# An antibody meets a fungal thioesterase domain, round by round

The starting design is an antibody Fv, modelled against a thioesterase domain-containing protein from Mycosphaerellaceae. Its heavy chain lays mostly hydrophobic side chains across the target's helices and neighbouring strands, while its light chain rests along a helix near the target's N-terminus.

Target: MEGKNFLLPWLDIVEVVEAEQLSETMSRATFRFPVQPEFLNPMGTLHAGATSAFFECATTWALFPIAKPGFWKSLGICRTISFTYLRPAVQGEVLLMEYETIHVGKRIAMVRGVIKRERDGAALVTCEHNKYNVNADLKL

Starting design: VH: QVQLKESGPGLVQPSQTLSLTCTVSGFIFSFYDINWVRQATGRGLEWMGGVDPFGNTDYNSALKSRLTITRDTSKSQVFLKMHSLQSEDTATYYCARPLGPYGYSPYVMRAWGQGTTVTVSS VL: DIQMTQSPASLSASLGETVTIECRASEDIDDELAWYQQKPGKSPQLLIYNADILKTGVPSRFSGSGSGTQYSLKINSLQSEDVASYFCQHAYRPPPTFGGGTKLELK

Computed backbone of the complex, before any changes:
């Protein structure tokens, strides 16, 4: 398969529909997008690679409501990320990507996410993203 | 729908300070950079600078000494202040939102305001 | 700063023709090239980003190509609503800079 760029076309259409700071270290965010033809695998369902790219971005953005100079300003880098694919998604379905922080310390953050189908609320993919705060180790 | 709208004075005298406001709506403003771009009549486009969600700024070096960009997330507004105006600063001024949230393609201007024309004349 | 050189400065073409606008960067910009359309009296509007990706909603008669320092915008089957000025812009590093523009008119 020729190199697919899922991320840039997704950035063009993704909508941040909720963003909330729950405490100094806890946040939640929800993103929304319709499944486009360019995101599909040859079988006509949402490509797992596209899903992985979108999750990595969105779980990183879930830190925005709590990020500030001196605390996760760079939003960190991925240490580990895992996905559990529960159900396929097809073209024309609208997806909600719901994220919340599970733990945010000085060096480590854990963000959990679920992609749901908007029409019926079915869970399609779950994600756990362990992030490292590069700012915690940088000289300033 | 994503909207940006510039407002400010249409006519300013040389050596005065320009103050412009960009009011945004239709998107979660706290996730995005906002850029300022200007266009002199019959000339090209010039990126002036931008401000990220945390208030950090990035300025065109040609303008940096007299340009200040700030934002107020609670008002969904971005402000441009430019000192020591000269006739060469006569232009249409635009604010623009990048393609994606902070960290992605901050210079690709996905959505533009309608522009506000500023004339600097004595 | 990276200099963007755009050619031609103006262009006249008939409905249905294919036109090509060229953009050259003074150094390699790694495909971080955008194209904008500006209709008379309006603000610029994004057409293409990353050299060849169409913004959502842009007609498929527009296409972008190129790499390194040389990029092109192509309009197939010119329509009357395509009368506009066209600008290239690199997004590779600050400051982003624009080409001088190409004014497209109908014959």
């Amino acid at each position: 398969m020729e190199g697919k760029n899922f991320l840039l076309p997704w950035l063009d259409i993704v909508e941040v529909v909720e963003a909330e700071q729950l405490s100094e270290t806890m946040s939640r965010a929800t993103f929304r997008f319709p499944v486009q033809p360019e995101f599909l695998n040859p079988m006509g369902t949402l490509h797992a690679g596209a899903t992985s790219a979108f999750f990595e971005c969105a779980t990183t953005w879930a830190l925005f409501p709590i990020a500030k100079p001196g605390f996760w300003k760079s939003l960190g880098i991925c240490r580990t990320i895992s996905f559990t694919y529960l159900r396929p998604a097809v073209q024309g379905e609208v997806l909600l990507m719901e994220y919340e922080t599970i733990h945010v310390g000085k060096r480590i953050a854990m963000v959990r996410g679920v992609i749901k189908r908007e029409r019926d609320g079915a869970a399609l993919v779950t994600c756990e993203h362990n992030k490292y705060n590069v700012n915690a180790d940088l000289k300033l | 729908q994503v909207q940006l709208k510039e407002s400010g004075p249409g006519l300013v005298q040389p050596s005065q300070t320009l103050s412009l406001t960009c009011t945004v709506s239709g998107f979660i403003f706290s996730f995005y950079d906002i850029n300022w771009v200007r266009q002199a009549t019959g000339r090209g486009l010039e990126w002036m600078g931008g401000v990220d969600p945390f208030g950090n700024t990035d300025y065109n070096s040609a303008l940096k000494s007299r340009l200040t960009i700030t934002r107020d997330t609670s008002k969904s507004q971005v402000f441009l202040k430019m000192h020591s105006l000269q006739s060469e600063d006569t232009a249409t001024y635009y604010c623009a939102r990048p393609l994606g949230p902070y960290g992605y393609s901050p210079y690709v201007m996905r959505a533009w305001g309608q522009g506000t024309t500023v004339t600097v004349s004595s | 700063d990276i200099q963007m050189t755009q050619s031609p400065a103006s262009l006249s073409a008939s409905l249905g023709e294919t036109v090509t606008i060229e953009c050259r960067a003074s150094e390699d910009i790694d495909d971080e090239l955008a194209w904008y359309q500006q209709k008379p009296g309006k603000s610029p509007q994004l057409l293409i980003y990353n050299a060849d990706i169409l913004k959502t909603g842009v007609p498929s008669r527009f296409s972008g190509s190129g790499s390194g320092t040389q990029y092109s915008l192509k309009i197939n089957s010119l329509q009357s609503e395509d009368v506009a000025s066209y600008f290239c812009q690199h997004a590779y590093r600050p400051p982003p800079t624009f080409g001088g523009g190409t004014k497209l008119e109908l014959k």

Numbering runs sequentially along each chain, without an antibody numbering scheme. All structures and binding outcomes here are computed, and none has been measured.

Heavy-chain F31, P53, F54, P101, Y102 and Y104 cover the area around target W61 and F64. Target D12 meets heavy-chain L99 and R110 and light-chain T56, while light-chain Y49, N50 and I53 gather around target L8. Each round makes substitutions in the template, the best design so far, and is compared with it.

## CDR-H1 and the strands

Round 1 pairs heavy-chain I28→E with heavy-chain D33→G. The isoleucine rests on target V16, and the aspartate has no steady contact. Is binding gained or reduced?

Prediction: gained, and this variant becomes the template. The glutamate lies against target V16 and A19, while the glycine makes no steady contact. Light-chain Y49 gains a hydrogen bond to target D12, and heavy-chain F54 loses target K68. Glutamate may suit an exposed edge, or removing the aspartate may help, but neither is tested alone.

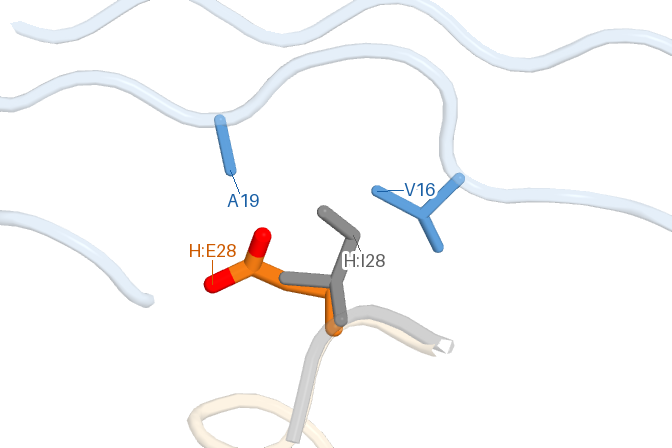
Heavy-chain I28→E beside target V16 and A19, with the old side chain gray, the new one orange and target residues blue. Each close-up shows one of several predicted models, with close polar atoms joined by dashes; the text counts only contacts that most of the models share.

Round 2 combines heavy-chain F31→W with light-chain D52→W. The phenylalanine nestles among target V16, A19, F31, W61 and F64, while the aspartate has no steady partner. Does the pair affect binding?

Prediction: it seems to, as binding weakens sharply. The antibody cannot be placed reliably, leaving no contacts to interpret. Tryptophan may be too large for the phenylalanine's niche, though the light-chain substitution could also be responsible.

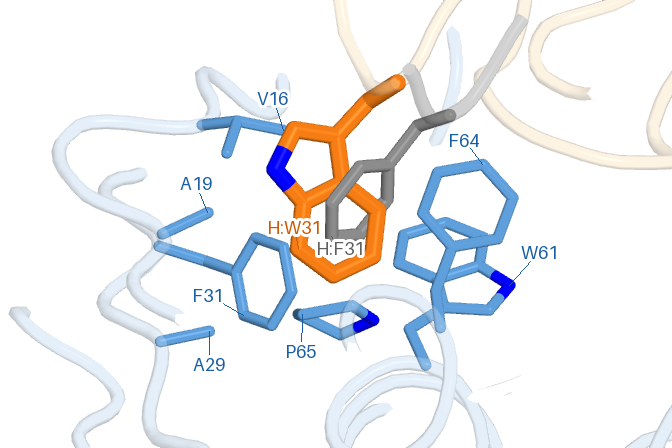
Heavy-chain F31→W with target V16, A19, A29, F31, W61, F64 and P65.

Round 3 makes heavy-chain F31→I alone, replacing the ring in that same hydrophobic cluster. Is this variant the better binder?

Prediction: no, it is far worse. Isoleucine holds on to target V16 only. Hydrophobicity alone appears insufficient, and the site probably needs a flat ring that reaches the target's own aromatics.

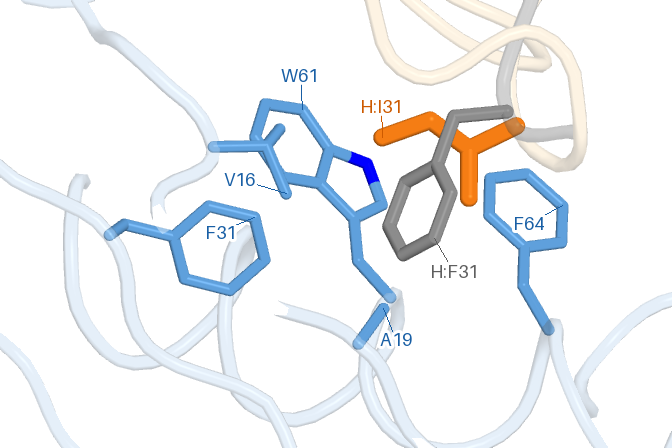
Heavy-chain F31→I with target V16, A19, F31, W61 and F64.

## CDR-H3 and CDR-H2 across the helices

Round 4 brings heavy-chain P101→G and Y104→R. The proline sits on target W61 and F64, and the tyrosine on target L7, L11, C57 and W61. What happens to binding strength?

Prediction: it falls steeply, and no dependable binding arrangement emerges. Glycine may loosen the loop, and arginine would bring a charge to a greasy surface. Either could account for the loss.

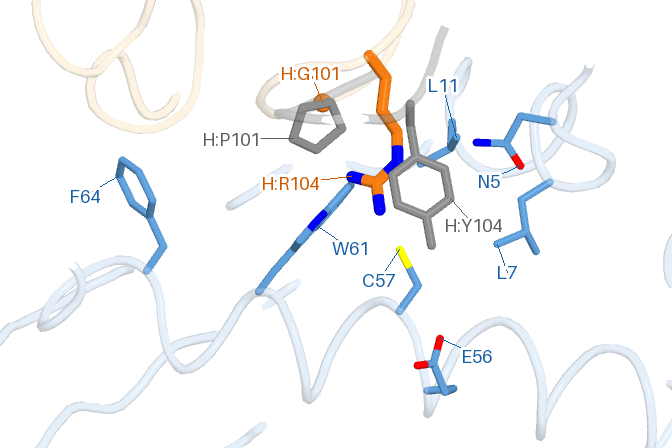
Heavy-chain Y104→R and P101→G with target N5, L7, L11, E56, C57, W61 and F64.

Round 5 tries heavy-chain L99→G, where the leucine leans on target L11 and D12. Does it help, hurt or stay neutral?

Prediction: it hurts badly. Again the antibody's position is uncertain. Removing the side chain probably leaves a gap and makes CDR-H3 more flexible.

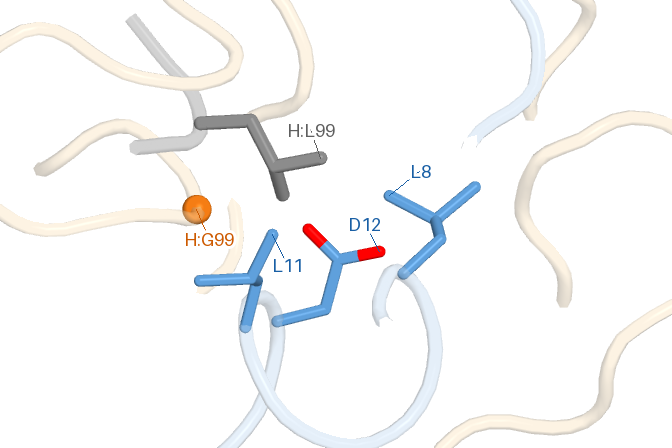
Heavy-chain L99→G with target L8, L11 and D12.

Round 6 turns to CDR-H2, where heavy-chain N56 only grazes target K73. Is binding gained or reduced with N56→D?

Prediction: gained, and the template takes on the aspartate. It forms a salt bridge with target K73. Heavy-chain F54 also regains target K68, and heavy-chain R110 settles against target D12. Asparagine and aspartate are nearly the same shape, so the negative charge facing the lysine is the likely benefit.

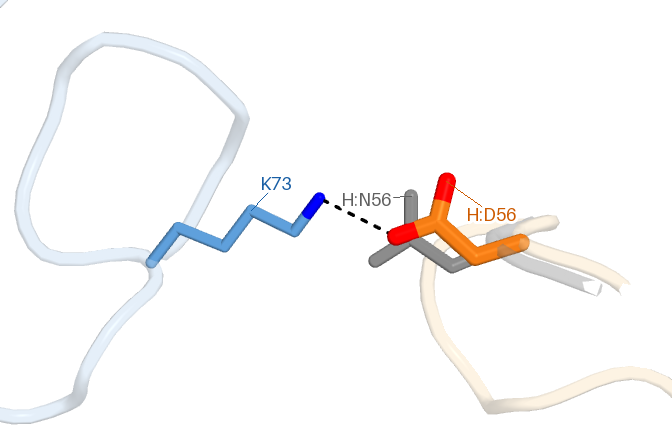
Heavy-chain N56→D beside target K73.

Round 7 makes heavy-chain Y104→V, exchanging the ring that spans target L7, L11, C57 and W61. Does this affect binding?

Prediction: it seems to, with binding weakening. Valine touches only target L11 and is probably too short to cover the patch. This also suggests that losing the tyrosine contributed to round 4's result.

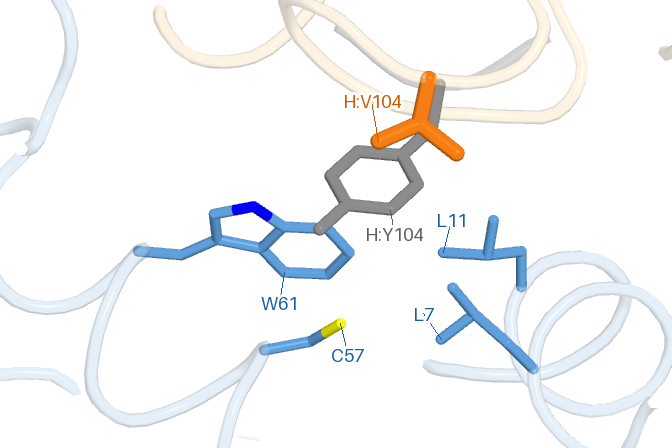
Heavy-chain Y104→V with target L7, L11, C57 and W61.

## The polar rim

Round 8 tests light-chain D31→S in CDR-L1, where the aspartate has no lasting contact with the target. Is this variant the better binder?

Prediction: no, it is comparable, so the template stays. Serine finds no partner either, and heavy-chain R110 loses its packing against target D12. The position probably lies too far out for this swap to matter.

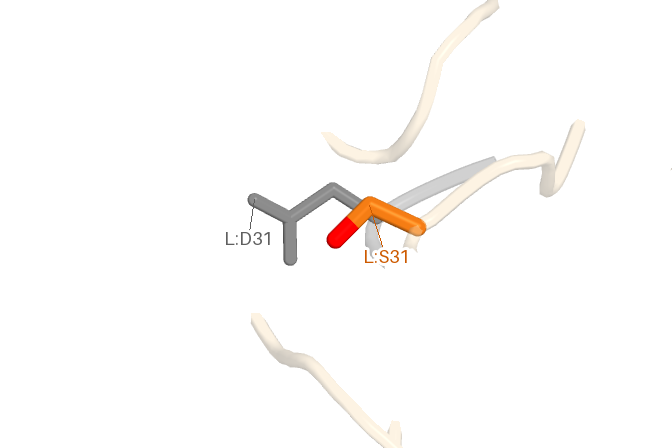
Light-chain D31→S, with no target residue close enough to be drawn.

Round 9 makes heavy-chain R110→H. The arginine lies against target D12, forming a salt bridge with it and a hydrogen bond to its backbone. What is the impact on binding strength?

Prediction: essentially none, and the arginine is kept. Histidine gives up the salt bridge but still touches and hydrogen-bonds to target D12. A polar partner appears to be enough here.

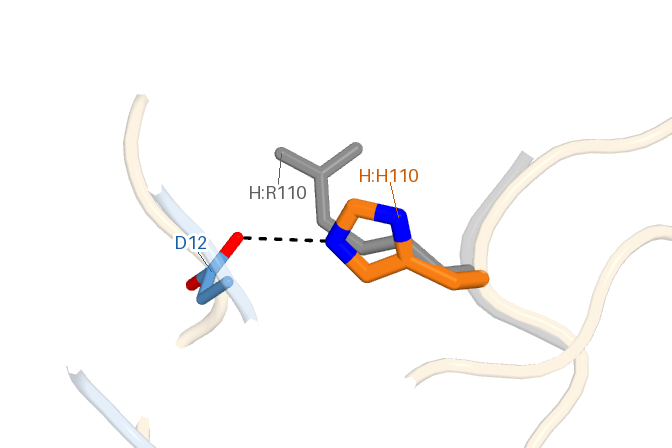
Heavy-chain R110→H beside target D12.

Round 10 tries heavy-chain E28→Y, where the glutamate rests on target V16 and A19. Does it help, hurt or stay neutral?

Prediction: neutral, leaving the template as it is. Tyrosine keeps those neighbours, reaches target E18 and hydrogen-bonds to the backbone of target A19. Light-chain I53 also picks up target P9. The added contacts bring no clear gain, perhaps because this edge is exposed to water.

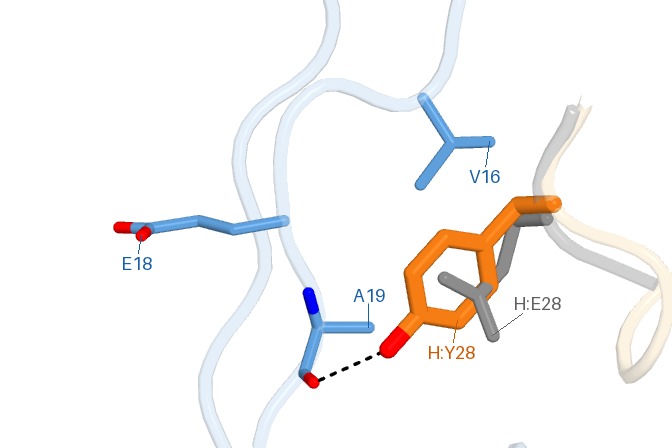
Heavy-chain E28→Y with target V16, E18 and A19.

## CDR-H3 and its neighbours

In round 11, the substitution is heavy-chain G100→R, at a glycine that just brushes target L11. Is binding gained or reduced?

Prediction: greatly reduced. Arginine meets target L8 and forms a salt bridge with target D12, and light-chain D31 pairs with target K4. But the antibody shifts: heavy-chain L99 loses target L11 and D12, and heavy-chain Y104 loses target L7. There seems to be no room for so large a side chain, and the new charge pairs do not make up for the disturbed fit.

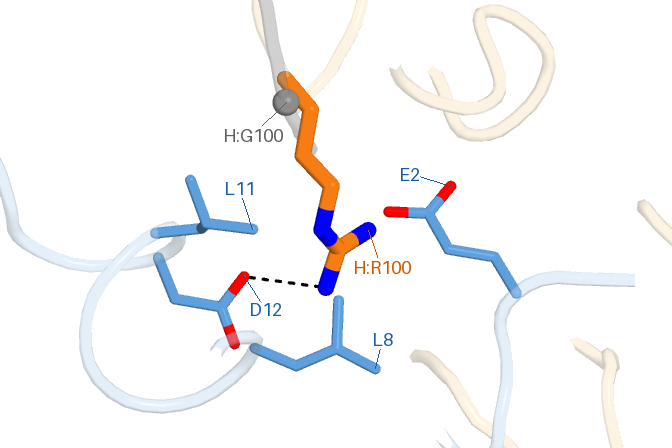
Heavy-chain G100→R with target E2, L8, L11 and D12.

Round 12 combines heavy-chain R110→H with light-chain A91→S. The arginine is salt-bridged to target D12, and the alanine has no steady contact. Does the pair affect binding?

Prediction: it doesn't appear to, and neither is carried forward. Histidine lies against target D12, hydrogen-bonding to its side chain and backbone, while serine gains no partner. Given round 9, the serine probably contributes little.

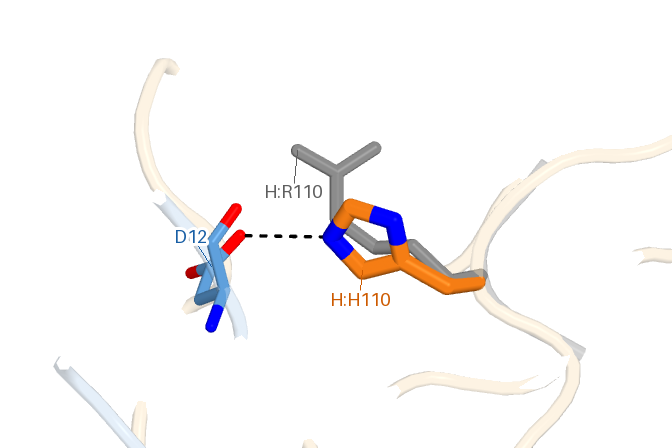
Heavy-chain R110→H next to target D12.

Round 13 pairs heavy-chain D56→S with heavy-chain S105→L. The aspartate holds the salt bridge to target K73, and the serine at 105 skims target L8. Is this variant the better binder?

Prediction: no, it is worse. Leucine now presses against target L8, but the new serine hardly reaches target K73, and light-chain Y49 loses its packing on target D12. Blaming the missing salt bridge would fit round 6, although the leucine's own effect is unknown.

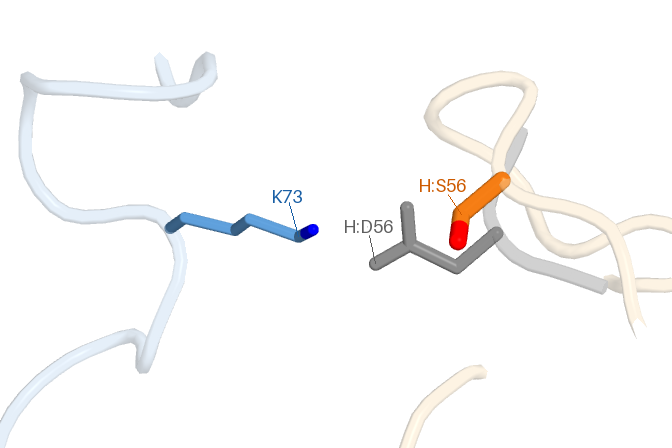
Heavy-chain D56→S beside target K73.

Round 14 makes heavy-chain Y102→L, where the tyrosine lies on target F64. What happens to binding strength?

Prediction: it increases, and this variant becomes the template. Leucine touches both target W61 and F64. Heavy-chain P53 gains target F64 and light-chain I53 gains target P9, while heavy-chain E28 loses target A19 and heavy-chain F54 loses target K68. The smaller, branched side chain may fit more snugly against the target's rings.

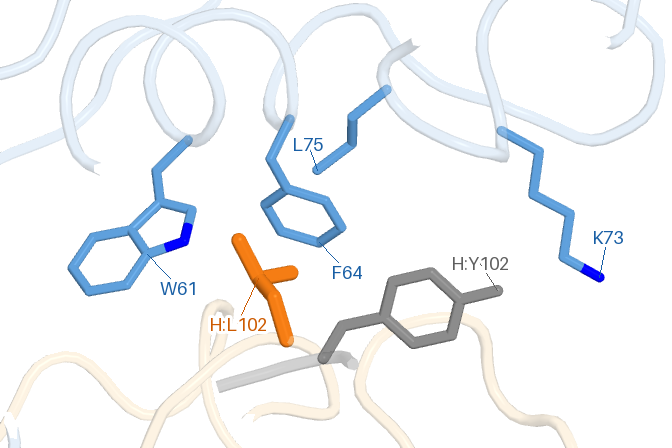
Heavy-chain Y102→L with target W61, F64, K73 and L75.

## The whole interface

The best design overall comes from round 14 and carries heavy-chain I28→E, D33→G, N56→D and Y102→L. Its interface is modelled with confidence, and it is predicted to bind far better than the starting design.

Final design: VH: QVQLKESGPGLVQPSQTLSLTCTVSGFEFSFYGINWVRQATGRGLEWMGGVDPFGDTDYNSALKSRLTITRDTSKSQVFLKMHSLQSEDTATYYCARPLGPLGYSPYVMRAWGQGTTVTVSS VL: DIQMTQSPASLSASLGETVTIECRASEDIDDELAWYQQKPGKSPQLLIYNADILKTGVPSRFSGSGSGTQYSLKINSLQSEDVASYFCQHAYRPPPTFGGGTKLELK

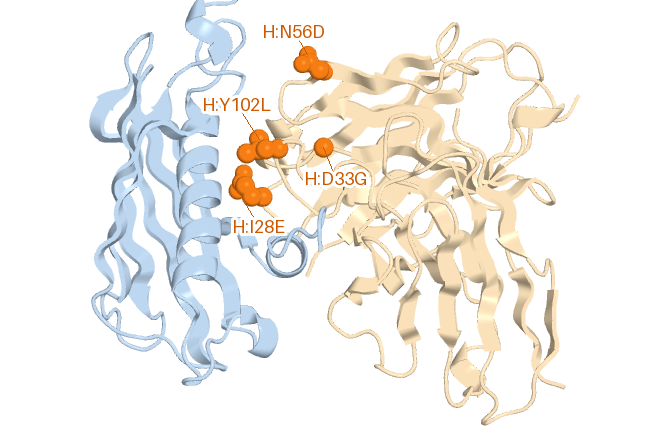
The final complex, with the target pale blue, the binder pale orange and side chains that differ from the start as orange spheres.

The predictions favor a closely fitted hydrophobic core around target L11, W61 and F64. In the heavy chain, that means phenylalanine at 31, tyrosine at 104, and leucine at 99 and 102, with P53, P101 and F54 completing the cover. Along the helix bearing target L8 and D12, light-chain Y49, N50, I53 and T56 supply packing and hydrogen bonds, though none of these was varied.

At the rim, the predictions favor aspartate at heavy-chain 56 facing target K73, and accept arginine or histidine at heavy-chain 110 facing target D12. Heavy-chain 28 tolerates glutamate or tyrosine. They argue against shrinking heavy-chain F31, L99 or Y104, and against putting a bulky residue in place of heavy-chain G100, even one that offers a new salt bridge.